# An antibody Fv against a type II secretion system chaperone protein

The target is a type II secretion system chaperone protein: MTQIYDASPKELAAMAQRYLRDGILSRATYCYERLMYLGCLRRTGYLRLALVYTKQGKDNAAERVLNRYRAIYKY

The starting Fv, numbered sequentially along each chain: VH: EVQLVESGGGLVQPGGSLRLSCAASGFTLDDYTMNWVRQAPGKGLEWVANIYSSLDLDYYVDSVRGRFTISRDNAKNSLYLQMNSLRAEDTAVYYCARDLTPIVRSLLLYMAYWGQGTLVTVSS VL: DIQMTQSPSTLSASVGDRVTITCRASQSVYSNLAWYQQKPRKAPKLLIYKASSLQSGVPSRFSGSGSGTEFTLTISSLQPDDFATYYCQQTSSNPYTFGGGTKVEIK

Computed backbone of the complex, before any changes:
Amino acid sequence: MTQIYDASPKELAAMAQRYLRDGILSRATYCYERLMYLGCLRRTGYLRLALVYTKQGKDNAAERVLNRYRAIYKY
Amino acid sequence: EVQLVESGGGLVQPGGSLRLSCAASGFTLDDYTMNWVRQAPGKGLEWVANIYSSLDLDYYVDSVRGRFTISRDNAKNSLYLQMNSLRAEDTAVYYCARDLTPIVRSLLLYMAYWGQGTLVTVSS
Amino acid sequence: DIQMTQSPSTLSASVGDRVTITCRASQSVYSNLAWYQQKPRKAPKLLIYKASSLQSGVPSRFSGSGSGTEFTLTISSLQPDDFATYYCQQTSSNPYTFGGGTKVEIK
Repeated sequence: MTQIYDASPKELAAMAQRYLRDGILSRATYCYERLMYLGCLRRTGYLRLALVYTKQGKDNAAERVLNRYRAIYKY
Repeated sequence: EVQLVESGGGLVQPGGSLRLSCAASGFTLDDYTMNWVRQAPGKGLEWVANIYSSLDLDYYVDSVRGRFTISRDNAKNSLYLQMNSLRAEDTAVYYCARDLTPIVRSLLLYMAYWGQGTLVTVSS
Repeated sequence: DIQMTQSPSTLSASVGDRVTITCRASQSVYSNLAWYQQKPRKAPKLLIYKASSLQSGVPSRFSGSGSGTEFTLTISSLQPDDFATYYCQQTSSNPYTFGGGTKVEIK
């Protein structure tokens, strides 16, 4: 089992999606935030992070991520 | 004008299968979260499944998990619910519903647009 | 699962009455709550989203309030068109549970 702290961006993305599907939101959050910190969060990754925050009731965090997504992709 | 039209309901025996369709017009289905909600005769509303189209994520109520599959076809702008291993308790009117806002603006679920519903009856 | 308890289950009222319907969640749903109106053999209609925001086209006599675990739908002066069944729904956590409904009947 790959340690979350040693995971490559590709591994982090796969783990994040799996955690999100399984409802393990704290681990999904870590993975997506790590990807964002590394500059490796892709288009759908922003929307998935917003979903993770939304499921946790973190409306302000979800809005900030969606604002960033819309700014990057010209929405 | 946003419109949702369900079809494919009918009478089916227990253990059978049925595929519901929801034809969408007036918007691009991929931009919104889509839902199926059911209502057994004389009963309240029950959320069944949703799909976050552009995120490739789908969720189900536990009673249908493994038996029902939500899906879509962007070319036809249509939503589907494949129902397998049907049971008497699946008897209901099934509604297709679109969320209020596009996914890019919010992931909160508020079903603002509904179809007319299609009746599924599961009986021997 | 988050349980949504609606009260009352049935309410008899006259045109012009102030009507109050409550919805209680088994755990906090923050402000992630919607109210729907449903008439017989018709699809539900969204009235209120995010606990207190009025949906476009809904009369201003409808209002929503509350957060956390307790929410209220108020109709300030009941009109003939308002005799229907009302449902709350939490949208915080899967499965997105509805309340049991409140049927508003003419007295």

Every structure here, and every gain, loss or lack of change in binding, is calculated rather than measured.

## The target surface from L47 to K55

The first variant is VH Y52→L / VL N32→Q. The tyrosine packs against target L51, while the asparagine only grazes target T54 and D59. Computed binding goes down, so the starting design stays. VH L52 still meets L51, and VL Q32 hydrogen-bonds to the T54 backbone and lies against K55 and G57. However, VH L107, VH L108 and VL Y30 lose packing, suggesting that the new contacts come at their neighbours' expense.

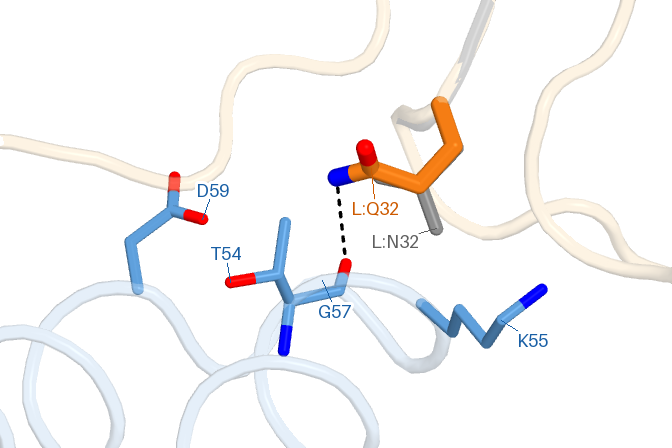
VL N32→Q near target T54, K55, G57 and D59, with the old binder laid onto the new pose, the old side chain gray, the new one orange and target residues blue. Here and below, any dashes link polar atoms that lie close in one sampled model; the description keeps to bonds found in a majority of the models.

VH S54→L replaces a serine that just brushes target T44 and L47. Predicted affinity rises, making this the best design so far. The leucine packs on L47, and VH V104 gains contact with target R70. A nonpolar side chain probably suits this hydrophobic spot better than a small hydroxyl does.

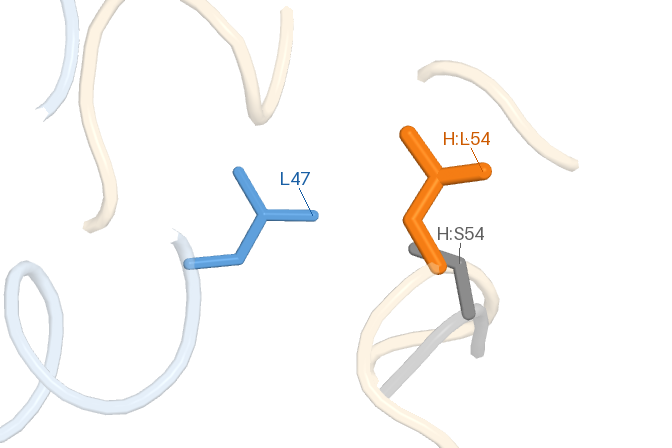
VH S54→L beside target L47.

With that leucine kept, VH Y52→T / VL Y96→F alters the tyrosine on target L51 and another that hydrogen-bonds to target K55. The pair is predicted to be harmless, and is not kept. The threonine makes no steady contact, and the phenylalanine, lacking a hydroxyl, hardly reaches K55. VH L109 now packs on L51, which may compensate.

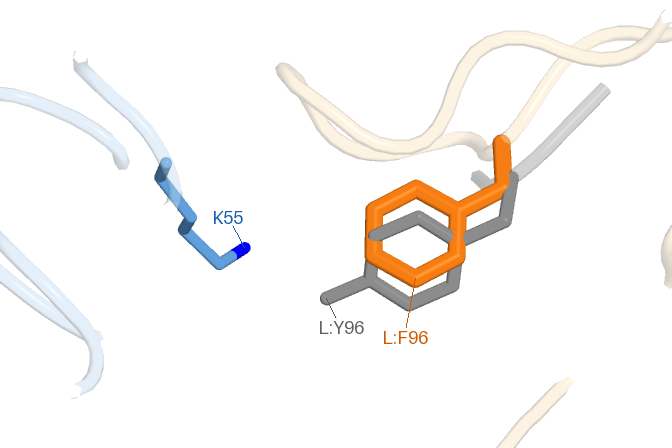
VL Y96→F beside target K55.

Next comes VH L107→F / VL Y96→E. The leucine sits against target A50, L51, T54 and L66, and the tyrosine has its hydrogen bond to K55. This variant is predicted to boost binding and becomes the best design so far. The phenylalanine extends the packing to L47, the glutamate forms a salt bridge with K55, and VL T91 gains a backbone hydrogen bond to that lysine. Elsewhere, VH R105 sheds a like-charge approach to target R70, though VH D58 loses its salt bridge to target R21. Fuller packing and better charge pairing are both plausible causes, and neither substitution can take sole credit.

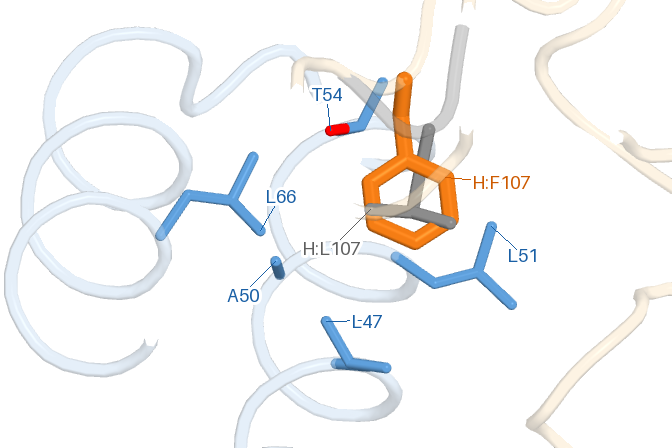
VH L107→F among target L47, A50, L51, T54 and L66.

## CDR-H2 and target R21 and R48

VH L55→I changes a leucine that packs on target L47, R48 and L51 and makes a backbone hydrogen bond to R48. Computed binding holds steady, and the leucine stays. Isoleucine gives up L51 but retains the rest, apparently enough while other residues cover L51.

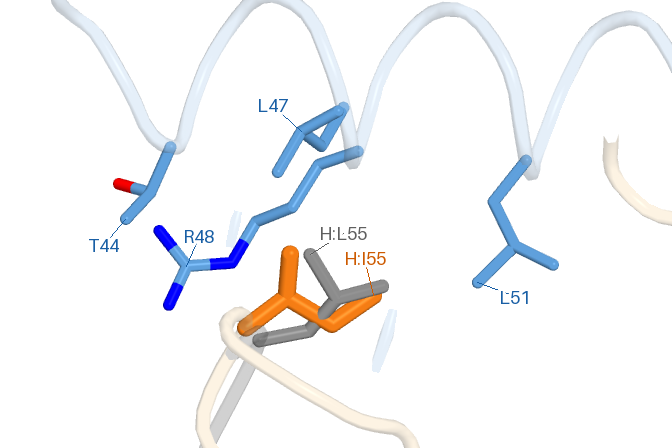
VH L55→I with target T44, L47, R48 and L51.

VH D56→S removes an aspartate tied to target R21 by a salt bridge and a backbone hydrogen bond. Predicted affinity hardly moves, so the aspartate remains. Serine only skims target R48, against which VH L57 now packs. The salt bridge seems to be worth little, as is common when water competes for the charges.

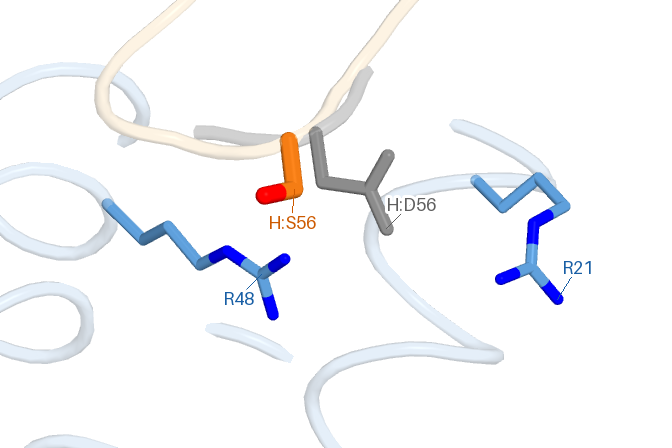
VH D56→S near target R21 and R48.

## Around target D59, L66 and R70

In VH R105→K / VL K50→I, the arginine has a backbone hydrogen bond to target R70 and the lysine a salt bridge with target D59. The prediction is neutral, and neither is adopted. VH K105 preserves the backbone bond, while VL I50 has no steady partner. This salt bridge also looks dispensable.

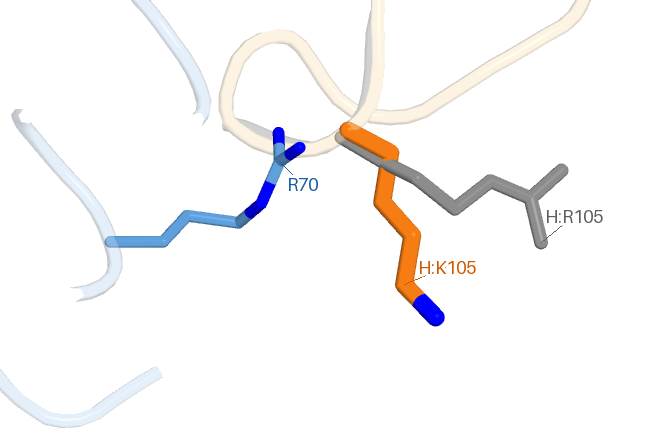
VH R105→K beside target R70.

VH S106→L enlarges a serine that scarcely touches target L66. It leaves computed binding unchanged and is set aside. The leucine engages L66 no better, and VH F107 loses target L47 as VH L109 picks up K55. Extra hydrophobic bulk presumably needs a surface it can reach.

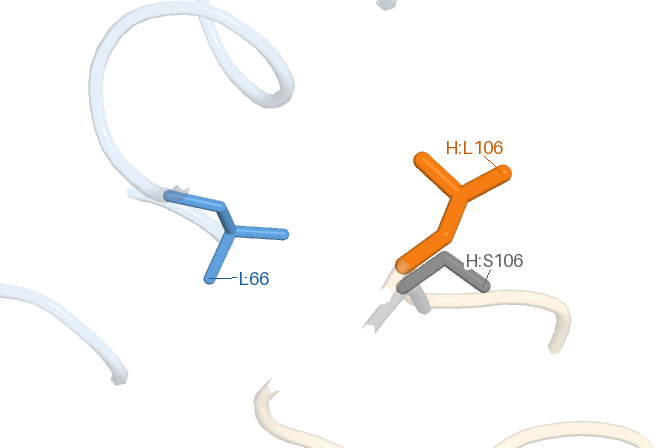
VH S106→L near target L66.

## The hydrophobic patch and its borders

VH L54→V / VH D58→E alters the leucine on target L47 and an aspartate now only in glancing contact with target R21. Predicted affinity is about the same, and the best design so far stands. Valine merely grazes target T44, and glutamate does not restore the salt bridge. The earlier gain at VH 54 may therefore owe more to nonpolar character than to that particular L47 contact.

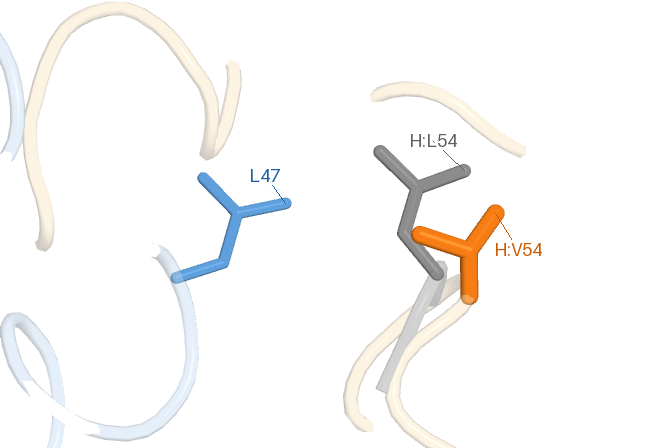
VH L54→V beside target L47.

VL Y30→P replaces a ring lying against target Q56 and G57. The substitution is predicted to be harmless but is not retained. Proline keeps G57, and VH L109 gains packing on K55, so a large aromatic seems unnecessary here.

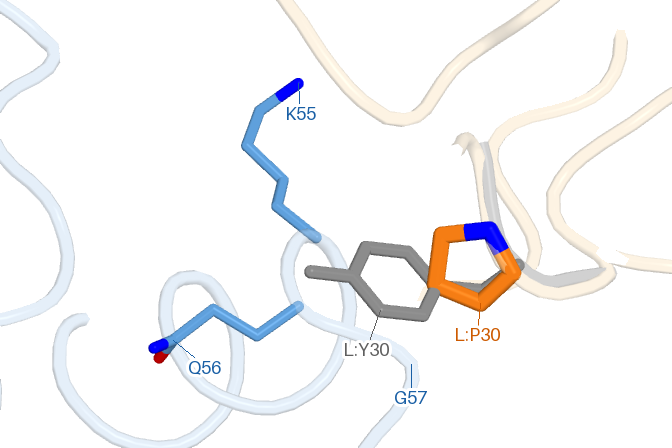
VL Y30→P with target K55, Q56 and G57.

VH L55→I / VH V104→P revisits the leucine on target L47, R48 and L51, along with a valine that packs on target Y69 and Y75 and backbone-bonds to R70. Computed binding stays level, and the pair is dropped. Isoleucine again loses only L51, while proline reproduces the valine's contacts, probably because it too is compact and nonpolar.

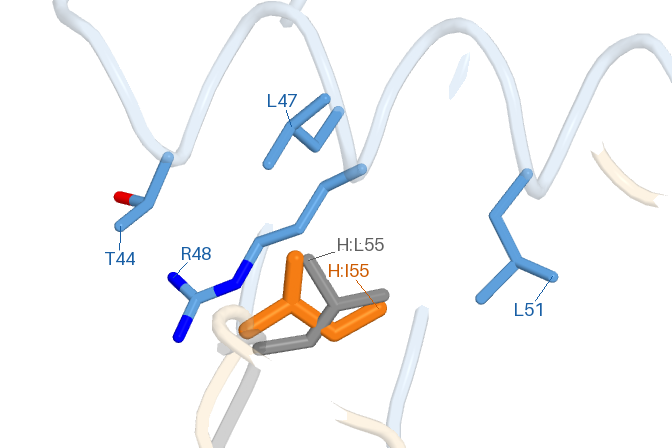
VH L55→I, from the variant with VH V104→P, among target T44, L47, R48 and L51.

VH F107→L / VL N94→D takes the ring off target L47, A50, L51, T54 and L66 and replaces an asparagine hydrogen-bonded to K55. No real change in affinity is predicted, so neither is carried forward. Leucine loses L47 and L66, and the aspartate takes over the K55 salt bridge from VL E96. Leucine thus appears workable at VH 107, and the lysine may accept an acid from either position.

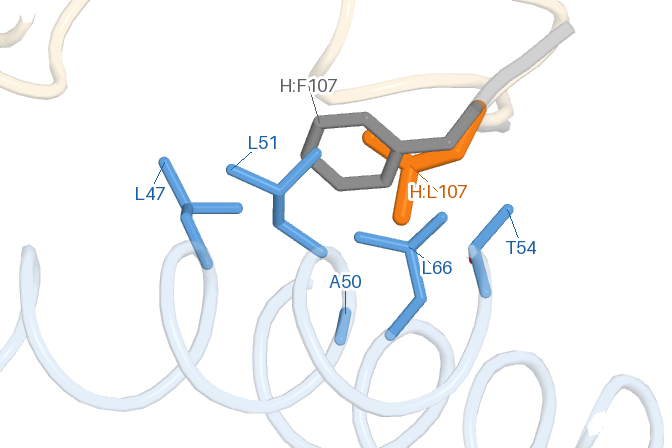
VH F107→L among target L47, A50, L51, T54 and L66.

VH Y52→W / VH V104→Y puts larger side chains in place of the tyrosine on target L51 and the valine on target Y69 and Y75. Computed binding is much as before, and the design stays as it was. Both keep the existing contacts, and VH L55 and VH D56 add backbone hydrogen bonds to target Q17. There seems to be room for bulk but little reward for it.

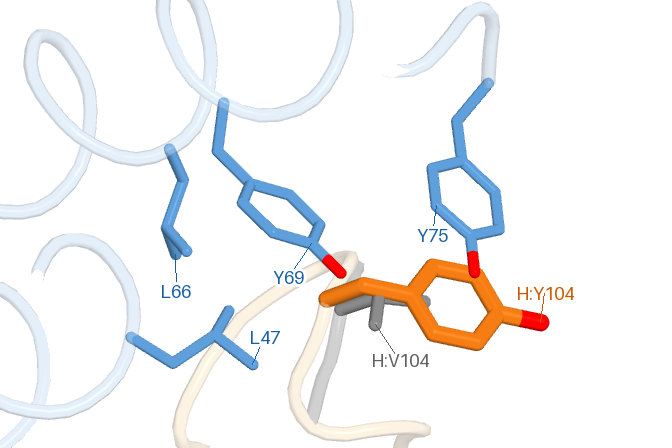
VH V104→Y with target L47, L66, Y69 and Y75.

In VH T33→V / VH I103→S, the threonine has no steady target contact and the isoleucine packs on target L47. Computed binding goes up, and this becomes the best design so far. The valine still makes no steady contact, the serine barely reaches L47 and L66, and VL N94 loses its hydrogen bond to K55. The contacts do not explain the gain, though an effect on loop shape is conceivable.

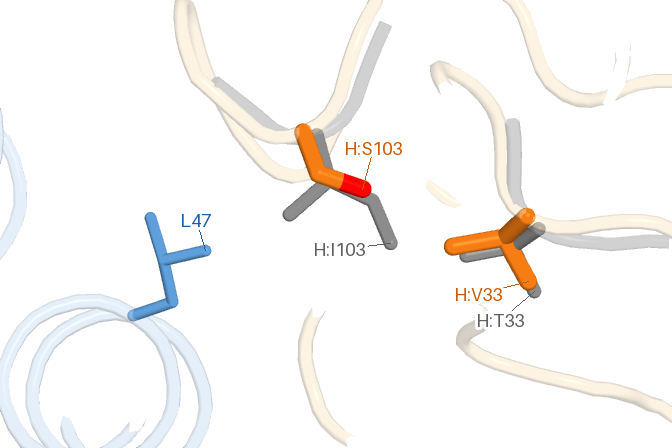
VH I103→S and VH T33→V, shown with target L47.

On that background, VH L55→I / VH T101→I changes the leucine on target L47, R48 and L51 and a threonine with no steady contact. The combination is predicted to be harmful and is discarded. VH I55 loses L51 as before, and VH I101 finds no partner. Since VH L55→I was neutral alone, suspicion falls on VH 101, but the background has changed and the contacts offer no clear cause.

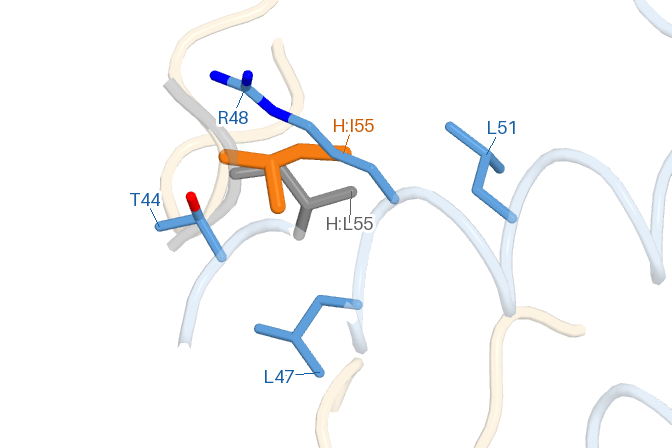
VH L55→I, from the variant with VH T101→I, among target T44, L47, R48 and L51.

VH D56→Y / VH R105→Q replaces residues that by now only brush the target, the aspartate at R21 and R48 and the arginine at L66 and R70. Predicted affinity neither rises nor falls appreciably, and both originals stay. Tyrosine packs on target T44 and backbone-bonds to R48, while glutamine backbone-bonds to R70. Neither position appears to need its charge.

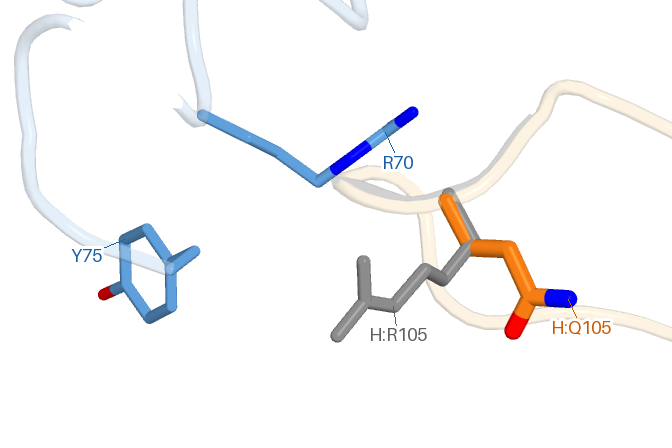
VH R105→Q near target R70 and Y75.

VH L55→I / VL N94→L combines a change to the leucine on target L47, R48 and L51 with one to an asparagine that barely meets K55. This is predicted to diminish binding and is not kept. Isoleucine loses L51, and VL L94 hardly touches K55. A greasy side chain may be unwelcome beside that charge, or isoleucine may suit this background less well; the variant cannot separate the two.

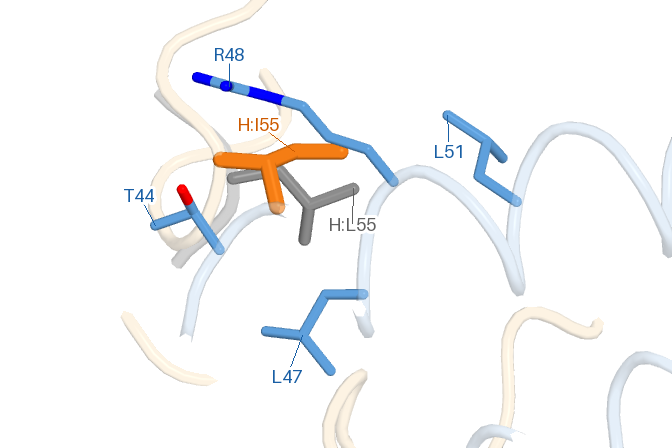
VH L55→I, from the variant with VL N94→L, among target T44, L47, R48 and L51.

## The whole interface

The best design overall carries VH T33→V / VH S54→L / VH I103→S / VH L107→F / VL Y96→E. Its predicted binding is far better than the starting design's, and its interface is modelled with confidence.

Its sequence is: VH: EVQLVESGGGLVQPGGSLRLSCAASGFTLDDYVMNWVRQAPGKGLEWVANIYSLLDLDYYVDSVRGRFTISRDNAKNSLYLQMNSLRAEDTAVYYCARDLTPSVRSFLLYMAYWGQGTLVTVSS VL: DIQMTQSPSTLSASVGDRVTITCRASQSVYSNLAWYQQKPRKAPKLLIYKASSLQSGVPSRFSGSGSGTEFTLTISSLQPDDFATYYCQQTSSNPETFGGGTKVEIK

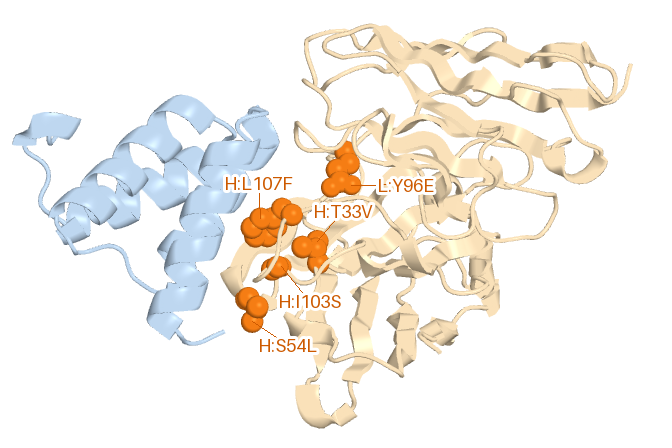
The final complex, with the target pale blue, the binder pale orange and side chains that differ from the start as orange spheres.

The predictions favor nonpolar cover for target L47, A50, L51 and T54, supplied by VH Y52, L54, L55 and F107. VH 54 gives the clearest case for a hydrophobic residue over serine, and VH 107 takes phenylalanine or, with a partner substitution, leucine. On the flanks, VH L57 and Y59 hold the region around target L20, while VH 104 meets target Y69 and Y75 with valine, proline or tyrosine.

Around target K55, the models favor polar VL residues, with N32, T91 and S92 making hydrogen bonds that involve backbone atoms. Glutamate at VL 96 belongs to a favorable pair, although its salt bridge is not evident in the final model. The salt bridges to target R21 and D59 appear optional, and added bulk at VH 52, 104 or 106 brings no predicted gain. The combinations to avoid are VH Y52→L with VL N32→Q, and VH L55→I with a hydrophobic replacement at VH 101 or VL 94.